Engineer: The target is the TfoX N-terminal domain-containing protein, from Bacteria, and the binder is an antibody Fv. Residues are numbered sequentially along each chain; H: and L: mark the binder's chains, and target residues carry no prefix.
Target sequence: MFGGYGLYHCSKFFGIIHKGRLYFKVTPKTISLYKGHGMKPFRPNAKQTLKSFYEMPPDILEDAERLVAWAQEAGKK
Starting binder, our first template: VH: EVQLVESGGGLVQPGGSLRLSCAASGFTVNSGLMHWVRQAPGKGLEWVASILLSIGIISYADSVKGRFTISADTSKNTAYLQMNSLRAEDTAVYYCARGGTSRTGSPSAIAYWGQGTLVTVSS VL: DIQMTQSPSSLSASVGDRVTITCRASQSIRDRLAWYQQKPGKAPKLLIYSASNLASGVPSRFSGSRSGTDFTLTISSLQPEDFATYYCQQSLSVISPRTFGQGTKVEIK

Folding the sequences together gives this model.
């Protein structure tokens, strides 16, 4: 996992913790929410970008209830 | 009413192991952040570990990483701290704690605390 | 890790005094700072969250403020029940360490 940790819900991989940052899987329906907060896709190194994972906004990362809500959307089929 | 009751503290030799339990009532252990915070005799508060069980997020202080494991069991509504390879500097009162909610304060602040359980690591 | 430097480490005051305690973060933590009160033999009690919001049931003589990375807890008129140790704590991120200041003991003069 690029030196990070995977997050799973019901065996679905939905998130990555890497070097103190949290990234959730996005869908066409959720990606604009991340972009609207100014977030960028996960880049584990200079050569790779995982465009299906975006960094968590700071205000969401600070709030466990909101974070759980965003995780539920990231974990949907 | 929210309550947190720690148990499992005691005297243990260096290199030993101990498992702390935190029985929760008035909320479910998977409904928010659960924490362990310790306080060495005559010293300040030190955060040890946190778990957000519902989405599998766990974090540890550097001083305990690799030796301690936080976990929680929804069927028993209980959080745990497994402490291995104990050292004298781990001697402390260990508090179980829970973050607030948007209704009771900030989820990022620790709103609810247990009474603490004493762990003494001594040869 | 984010270090929280709290000052003073102790102070002596009389009932009715205005007391201020400061806490400095080693880097930006936005307003993600809490203040706790702890009496001997007791668990800590949340006083202030998000730098300036009073927790439920906390008397209005307690207040918190922020200027950049400097945070202040003020007790406008110290009462007998306010003699305790006070801690600040940053909690910027759910996935990162949550660091406390070293504490400030407020004693009877």
């Amino acid at each position: 996992m690029f030196g990070g940790y995977g997050l799973y819900h019901c065996s679905k991989f939905f998130g990555i913790i890497h070097k103190g940052r949290l990234y959730f899987k996005v869908t066409p329906k959720t990606i604009s929410l991340y972009k609207g907060h100014g977030m960028k896709p996960f880049r584990p190194n200079a050569k790779q970008t995982l465009k299906s994972f975006y960094e968590m906004p700071p205000d969401i990362l600070e709030d466990a209830e909101r974070l759980v809500a965003w995780a539920q959307e990231a974990g949907k089929k | 009413e929210v309550q947190l009751v720690e148990s499992g503290g005691g005297l243990v030799q260096p290199g030993g192991s101990l498992r702390l339990s935190c029985a929760a009532s008035g909320f479910t252990v998977n409904s928010g952040l659960m924490h362990w915070v310790r306080q060495a005799p005559g010293k300040g508060l030190e955060w040890v570990a946190s778990i957000l069980l519902s989405i599998g997020i766990i974090s540890y202080a550097d001083s305990v990483k690799g030796r301690f494991t936080i976990s929680a069991d929804t069927s028993k509504n209980t959080a745990y701290l497994q402490m291995n390879s104990l050292r004298a500097e781990d001697t402390a009162v260990y508090y179980c704690a829970r973050g607030g909610t948007s209704r009771t304060g900030s989820p990022s602040a620790i709103a609810y605390w247990g009474q603490g359980t004493l762990v003494t690591v001594s040869s | 890790d984010i270090q929280m430097t709290q000052s003073p480490s102790s102070l002596s005051a009389s009932v009715g005094d205005r007391v201020t305690i400061t806490c400095r973060a080693s880097q930006s933590i936005r307003d993600r700072l809490a203040w706790y009160q702890q009496k001997p033999g007791k668990a800590p009690k949340l006083l202030i969250y998000s730098a300036s919001n009073l927790a439920s049931g906390v008397p209005s003589r307690f207040s918190g403020s922020r200027s950049g990375t400097d945070f202040t807890l003020t007790i406008s008129s110290l009462q007998p029940e306010d003699f305790a140790t006070y801690y600040c704590q940053q909690s910027l991120s759910v996935i990162s360490p949550r660091t406390f200041g070293q504490g400030t003991k407020v004693e009877i003069k």
Everything we discuss, structures and binding outcomes alike, comes from computation; none of it has been measured in a lab.

Engineer: The first step makes two neighbouring changes in CDR-H3, H:S102→R and H:R103→S. What do they do to target engagement?

Analyst: Probably stronger engagement. In the template, H:S102 hydrogen-bonds to the target's E65. The new H:R102 forms salt bridges with the target's D63 and E65, and its backbone also hydrogen-bonds to E65. It does lie near the target's R66, a like charge. Position H:103 has no steady target contact before or after. The likely reason for the gain is that a positive side chain suits this acidic stretch. Both changes enter the template.

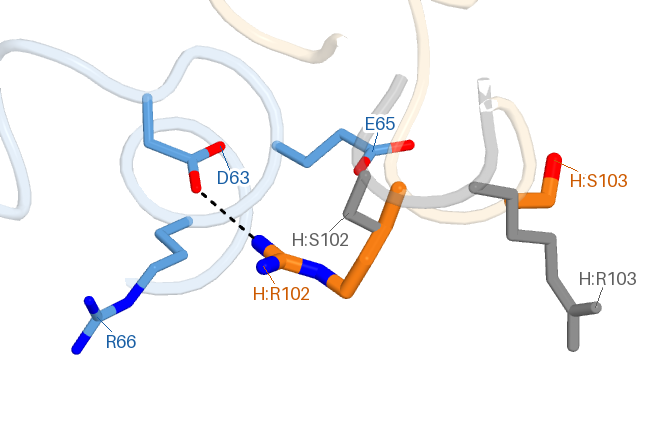
Close-up of H:S102→R and H:R103→S, with the old side chains in gray, the new ones in orange and target residues D63, E65 and R66 in blue. Only one of the repeated predictions is pictured each time, with dashes for its possible hydrogen bonds; the text goes by what most predictions agree on, which may be fewer bonds.

Engineer: Next come H:L53→R and H:I55→M in CDR-H2, with L:R32→K in CDR-L1. Does this variant represent an improvement in predicted binding?

Analyst: No, a regression is predicted. The contacts don't show why. H:I55 sits against the target's F14, L67, V68 and A71, and H:M55 keeps all four while adding F24. L:K32 holds the same packing and salt bridge with the target's E62 that L:R32 had. H:R53, like H:L53, finds no steady partner. None of the three changes can be singled out, and the template stays as it was.

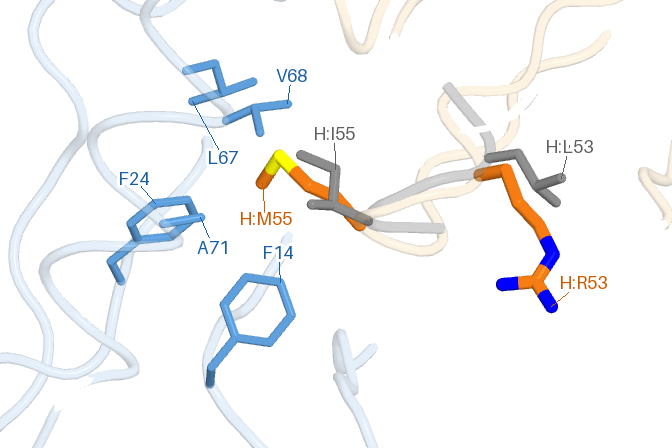
Close-up of H:L53→R and H:I55→M, with target residues F14, F24, L67, V68 and A71.

Engineer: This step combines H:L53→A, H:G99→E, H:R102→S and L:D31→N. What affinity change is expected?

Analyst: None to speak of. H:S102 gives up the salt bridges to the target's D63 and E65 but keeps hydrogen bonds to E65. H:L33 and H:L52 also lose their packing on the target's A64. On the light chain, L:D31 sits near the target's E62, negative beside negative, and L:N31 removes that clash of charge. Relief there may offset the losses elsewhere. H:A53 and H:E99 make no steady contact. The template is unchanged, so H:R102 remains.

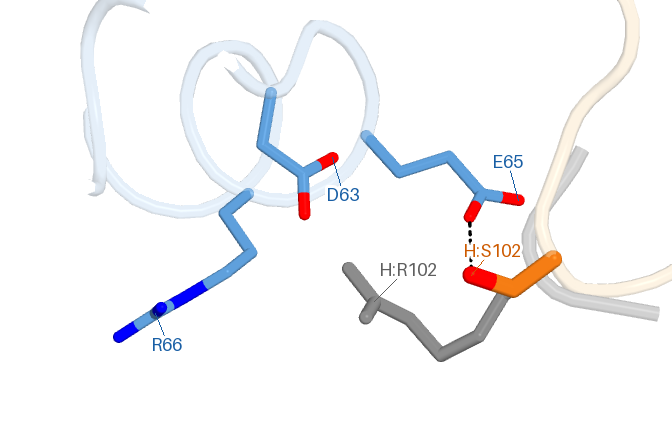
Close-up of H:R102→S, with target residues D63, E65 and R66.

Engineer: Now H:S54→M and H:I57→V in CDR-H2, H:S108→P in CDR-H3 and L:R30→V in CDR-L1. Is this variant worth synthesizing if the goal is a higher expected affinity?

Analyst: No, much weaker binding is predicted. L:R30 packs against the target's E62 and forms a salt bridge with it; L:V30 has no charge to offer and makes no steady contact. H:V57, a shorter side chain, only grazes the target's L7, where H:I57 packs. H:M54 does gain packing on V68, while H:P108 keeps the faint touch on E62 that H:S108 had. The lost charge pair is a plausible cause, though four changes came together. The template stays put.

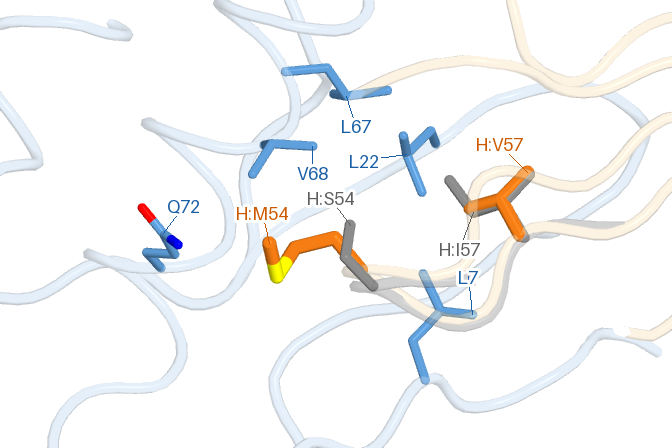
Close-up of H:S54→M and H:I57→V, with target residues L7, L22, L67, V68 and Q72.

Engineer: The next three are H:I55→M, H:T101→S and L:V94→I, the last in CDR-L3. How should target engagement respond?

Analyst: Probably much weaker engagement, which the contacts largely fail to explain. H:M55 again covers the target's F14, F24, L67, V68 and A71. L:I94 keeps the backbone pairing with L61 that L:V94 has, and spreads its packing from A64 and L67 to L61, E62 and D63 as well. H:S101 touches E65 as lightly as H:T101 did. The one visible loss is H:L33's packing on A64. None of these changes is kept.

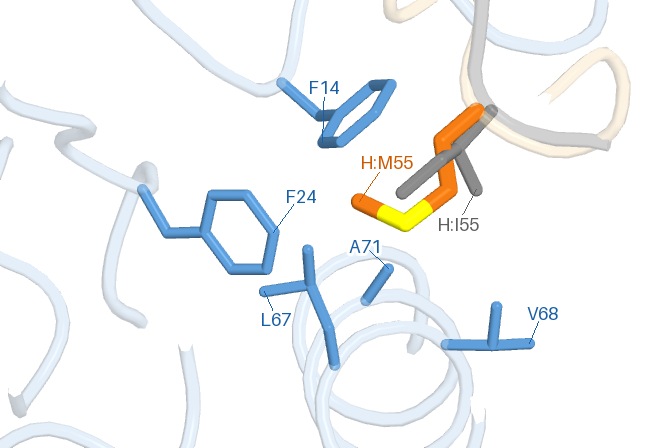
Close-up of H:I55→M, with target residues F14, F24, L67, V68 and A71.

Engineer: This step has H:S54→P, H:I55→M, L:V94→I and L:S96→R. Is it an improvement over the template?

Analyst: Yes, an improvement is predicted. H:S54 merely grazes the target's H9 and V68, whereas H:P54 makes a backbone hydrogen bond to H9. H:M55 now lies against H9, F14, A71 and Q72, trading L67 and V68 for the first and last of these. L:I94 keeps its pairing with L61 and packs on L61, D63, A64 and L67. L:R96 only brushes G20. The better fit around H9 may help, but H:M55 and L:I94 also appeared in the previous, much poorer variant, so their value seems to depend on their company. All four changes join the template.

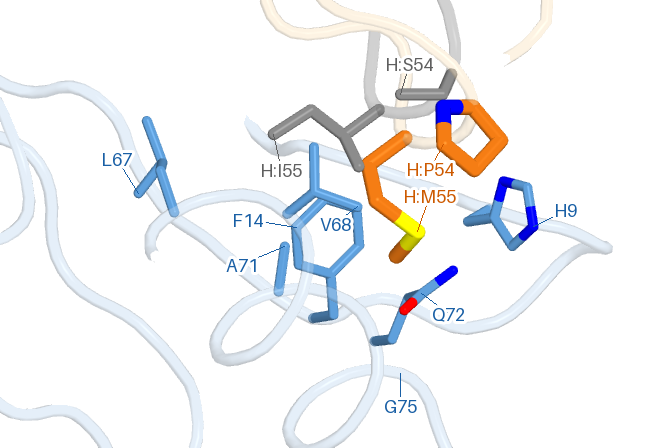
Close-up of H:S54→P and H:I55→M, with target residues H9, F14, L67, V68, A71, Q72 and G75.

Engineer: Against that new template, take H:P107→I in CDR-H3 with L:R30→K and L:R32→K. What is the expected affinity change?

Analyst: Essentially none. L:K30 preserves the packing and salt bridge that L:R30 has with the target's E62. L:K32 only skims E62, where L:R32 packs and pairs charges. H:I107 picks up packing on E65, a spot H:P107 doesn't reach, but H:S108 loses its hydrogen bond to the backbone of E62. Gains and losses may roughly cancel. The template keeps H:P107 and both arginines.

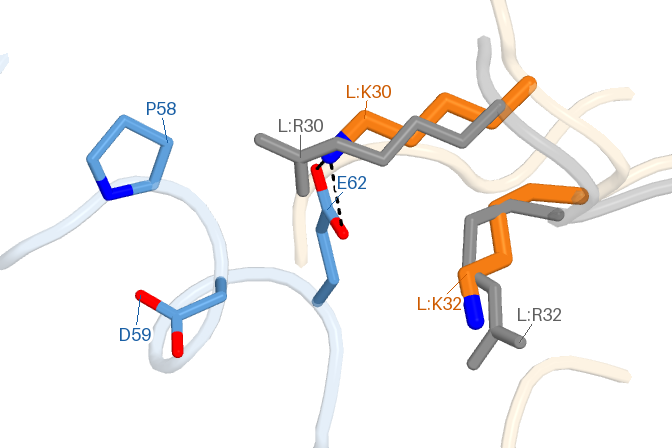
Close-up of L:R30→K and L:R32→K, with target residues P58, D59 and E62.

Engineer: Two changes in CDR-L3 come next, L:S93→G and L:I95→F. Would you synthesize this one in the hope of a predicted gain in affinity?

Analyst: No, binding is predicted to be much weaker. In the template, L:I95 packs on the target's R21, L22 and L61, and L:S93 lightly touches L61. For the variant, the model can't place the binder reliably, so its new contacts shouldn't be interpreted. One possible reason is that the bulkier aromatic ring of L:F95 doesn't fit where isoleucine did, but L:S93 changed too. The template stands.

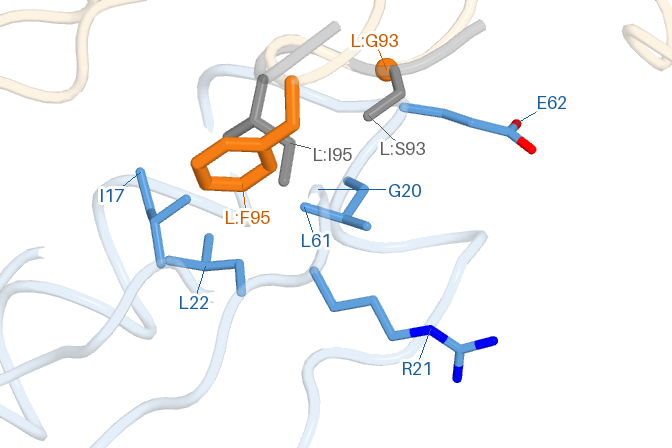
Close-up of L:S93→G and L:I95→F, the variant laid onto the earlier design's pose, with target residues I17, G20, R21, L22, L61 and E62.

Engineer: The next set is H:T101→S, H:P107→I and L:R30→K. What is the consequence for target engagement?

Analyst: Probably far weaker engagement, and the binder settles in a different pose. L:K30 leaves the target's E62 for a salt bridge with D63, which brings it close to the like charge of R66. H:I107 packs on E65 and V68 and gains a backbone hydrogen bond to E65, while H:S101 loses the packing on E65 that H:T101 had. Because the whole pose moves, the drop can't be pinned to one contact. Nothing is carried forward.

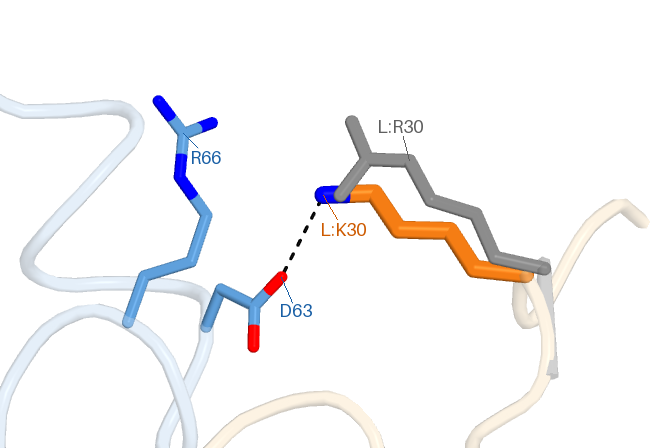
Close-up of L:R30→K, the old binder laid onto the new pose, with target residues D63 and R66.

Engineer: Here are H:P107→I and L:R30→K alone, with H:T101 left in place. Does this pair improve predicted binding?

Analyst: No, a large regression is predicted, again with a shifted pose. L:K30 once more pairs with the target's D63 near R66 instead of with E62, and H:I107 makes the same contacts with E65 and V68. So H:T101→S isn't needed for the collapse. The same pair together with L:R32→K came out about level with the template, which suggests that position L:32 influences how the pair is tolerated. The template remains as it was.

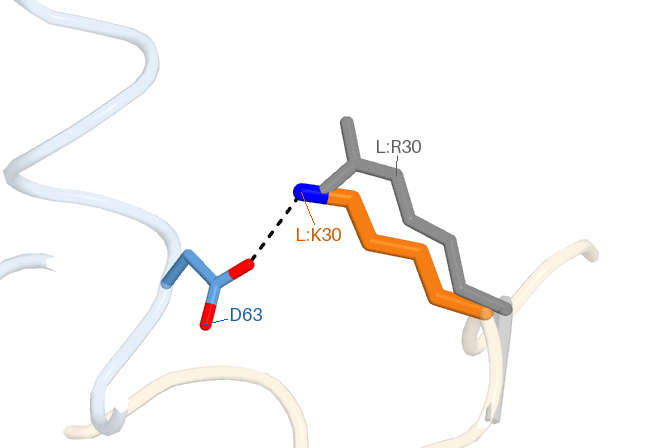
Close-up of L:R30→K, the old binder laid onto the new pose, with target residue D63.

Engineer: Now H:M55→I, H:R102→S and L:I94→V, which put the starting residues back at three positions. What affinity change do you expect?

Analyst: A decrease. H:I55 packs on the target's V68 and A71, giving up H9, F14 and Q72. H:S102 keeps hydrogen bonds to E65 but has no salt bridge to D63 or E65. L:V94 holds its backbone pairing with L61 and packs on A64 and L67, no longer on L61 and D63. Lost charge pairing and a smaller greasy contact both fit the result, without showing which matters more. The template keeps all three of its residues.

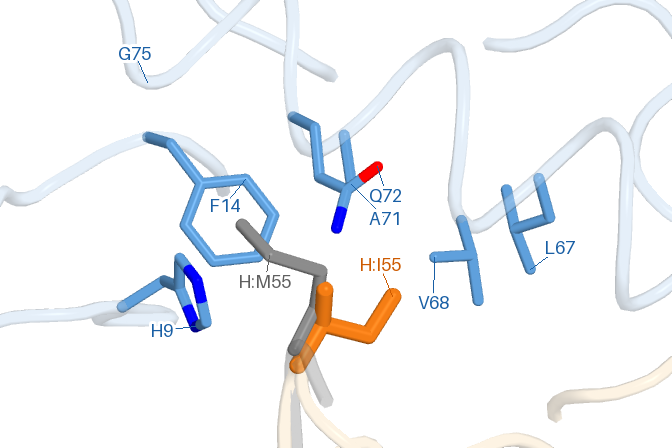
Close-up of H:M55→I, with target residues H9, F14, L67, V68, A71, Q72 and G75.

Engineer: The next step is H:R102→S with L:D31→N and L:L92→V. Is it worth making if a stronger predicted affinity is the aim?

Analyst: No, weaker binding is predicted. H:S102 again swaps the salt bridges to the target's D63 and E65 for hydrogen bonding to E65 alone. L:V92 still packs on E62, as L:L92 does. In this template L:D31 has no steady contact, and neither does L:N31, so there is no charge clash left to relieve. Loss of the arginine's charge is the likeliest reason, though not an isolated one. The template is untouched.

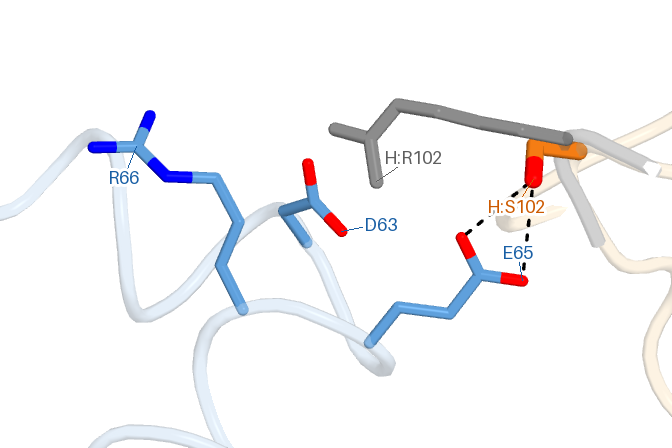
Close-up of H:R102→S, with target residues D63, E65 and R66.

Engineer: This one changes H:L52→F and H:P54→Q in CDR-H2 and L:L92→A in CDR-L3. How does engagement fare?

Analyst: Probably much weaker engagement. H:F52 packs on the target's A64 and V68, where H:L52 uses L67 and V68. H:Q54 packs on V68 but loses the backbone hydrogen bond to H9 that H:P54 makes. H:M55 turns from H9 and Q72 towards F24, L67 and V68. L:A92, much smaller than leucine, barely meets E62. Several contacts are disturbed at once, so no single change can take the blame. The template holds.

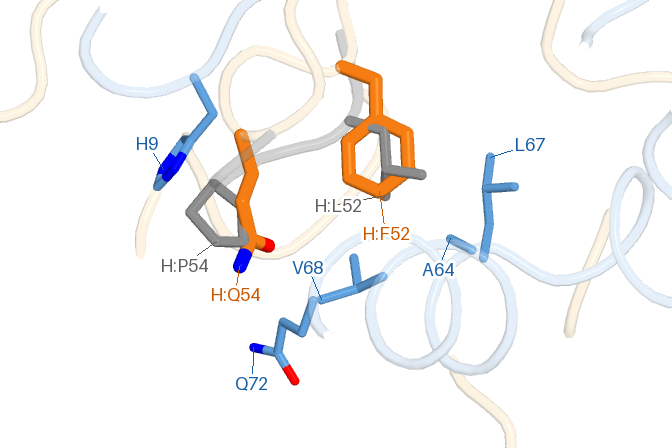
Close-up of H:L52→F and H:P54→Q, with target residues H9, A64, L67, V68 and Q72.

Engineer: Next, H:L52→T and H:L53→M. Is this variant an improvement?

Analyst: No, a large regression is predicted. H:L52 packs on the target's L67 and V68; H:T52, smaller and more polar, only brushes A64 and V68. H:M53 touches V68 as faintly as H:L53 does. Elsewhere, H:L33 loses A64, H:R102 loses its salt bridge with D63, and H:S108 loses its hydrogen bond to the backbone of E62. Weaker greasy contact at H:52 is the likeliest cause. Neither change is kept.

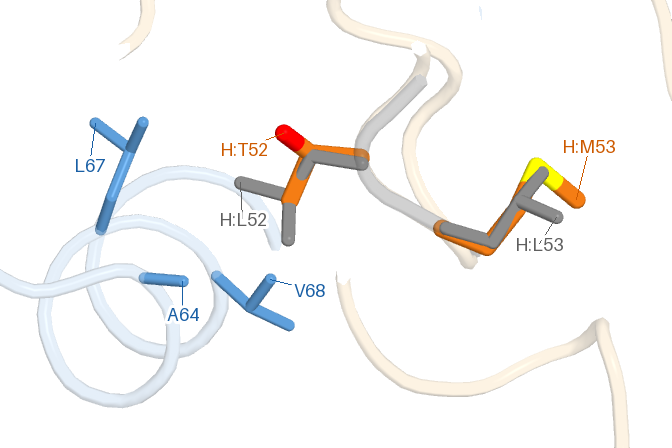
Close-up of H:L52→T and H:L53→M, with target residues A64, L67 and V68.

Engineer: Now H:G99→E in CDR-H3 with L:R30→K and L:R32→K. What is the expected affinity change?

Analyst: An increase. L:K30 keeps the packing and salt bridge with the target's E62. L:K32 still packs on E62, and its side chain hydrogen-bonds to the E62 backbone in place of the arginine's salt bridge. H:E99 makes no steady target contact, and H:S108 loses its hydrogen bond to the E62 backbone. The contacts don't account for the gain. All three changes enter the template.

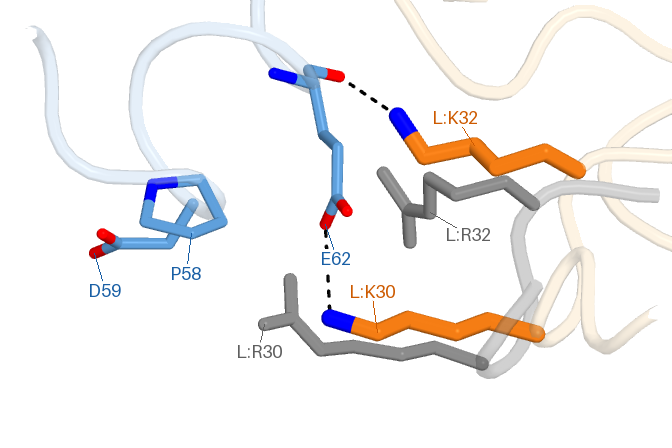
Close-up of L:R30→K and L:R32→K, with target residues P58, D59 and E62.

Engineer: Which design comes out on top, and how does it compare with the start?

Analyst: That latest template does, and it is predicted to bind far better than the starting design, through an interface modelled with confidence.
Final binder: VH: EVQLVESGGGLVQPGGSLRLSCAASGFTVNSGLMHWVRQAPGKGLEWVASILLPMGIISYADSVKGRFTISADTSKNTAYLQMNSLRAEDTAVYYCAREGTRSTGSPSAIAYWGQGTLVTVSS VL: DIQMTQSPSSLSASVGDRVTITCRASQSIKDKLAWYQQKPGKAPKLLIYSASNLASGVPSRFSGSRSGTDFTLTISSLQPEDFATYYCQQSLSIIRPRTFGQGTKVEIK

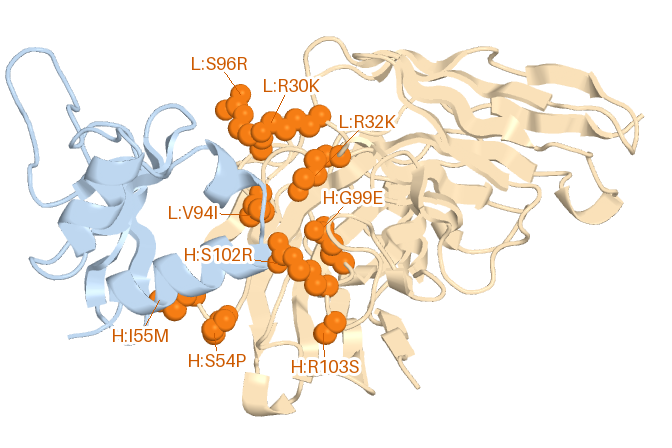
The whole final complex, with the target in pale blue, the binder in pale orange and the side chains that differ from the start as orange spheres.

Engineer: So what does this target want from a binder?

Analyst: The predictions favor basic side chains facing its acidic stretch and greasy ones on the neighbouring hydrophobic surface. At H:102, arginine pairs with D63 and E65; serine there never beat it, though it always came with other changes. L:30 and L:32 should stay basic to hold E62. Lysine or arginine can serve, but L:R30→K shifted the pose in both variants that paired it with H:P107→I while leaving L:R32 alone. Isoleucine at H:107 never helped, so proline looks safer.

In CDR-H2, H:52 wants leucine against L67 and V68; variants with threonine or phenylalanine both fell sharply. H:P54 and H:M55 work together in the best design around H9, F14, A71 and Q72, but methionine at H:55 without that proline sat in two losing variants. H:57 is best left as isoleucine.

In CDR-L3, L:94 wants an aliphatic side chain beside L61, A64 and L67, with isoleucine favored only in the right company. Keep isoleucine at L:95 and leucine at L:92; their replacements appeared only in poorer variants, never alone.

Avoid removing positive charge near E62, D63 and E65, shrinking the greasy contacts, or judging a change by its contact list alone, since several outcomes here had no visible cause.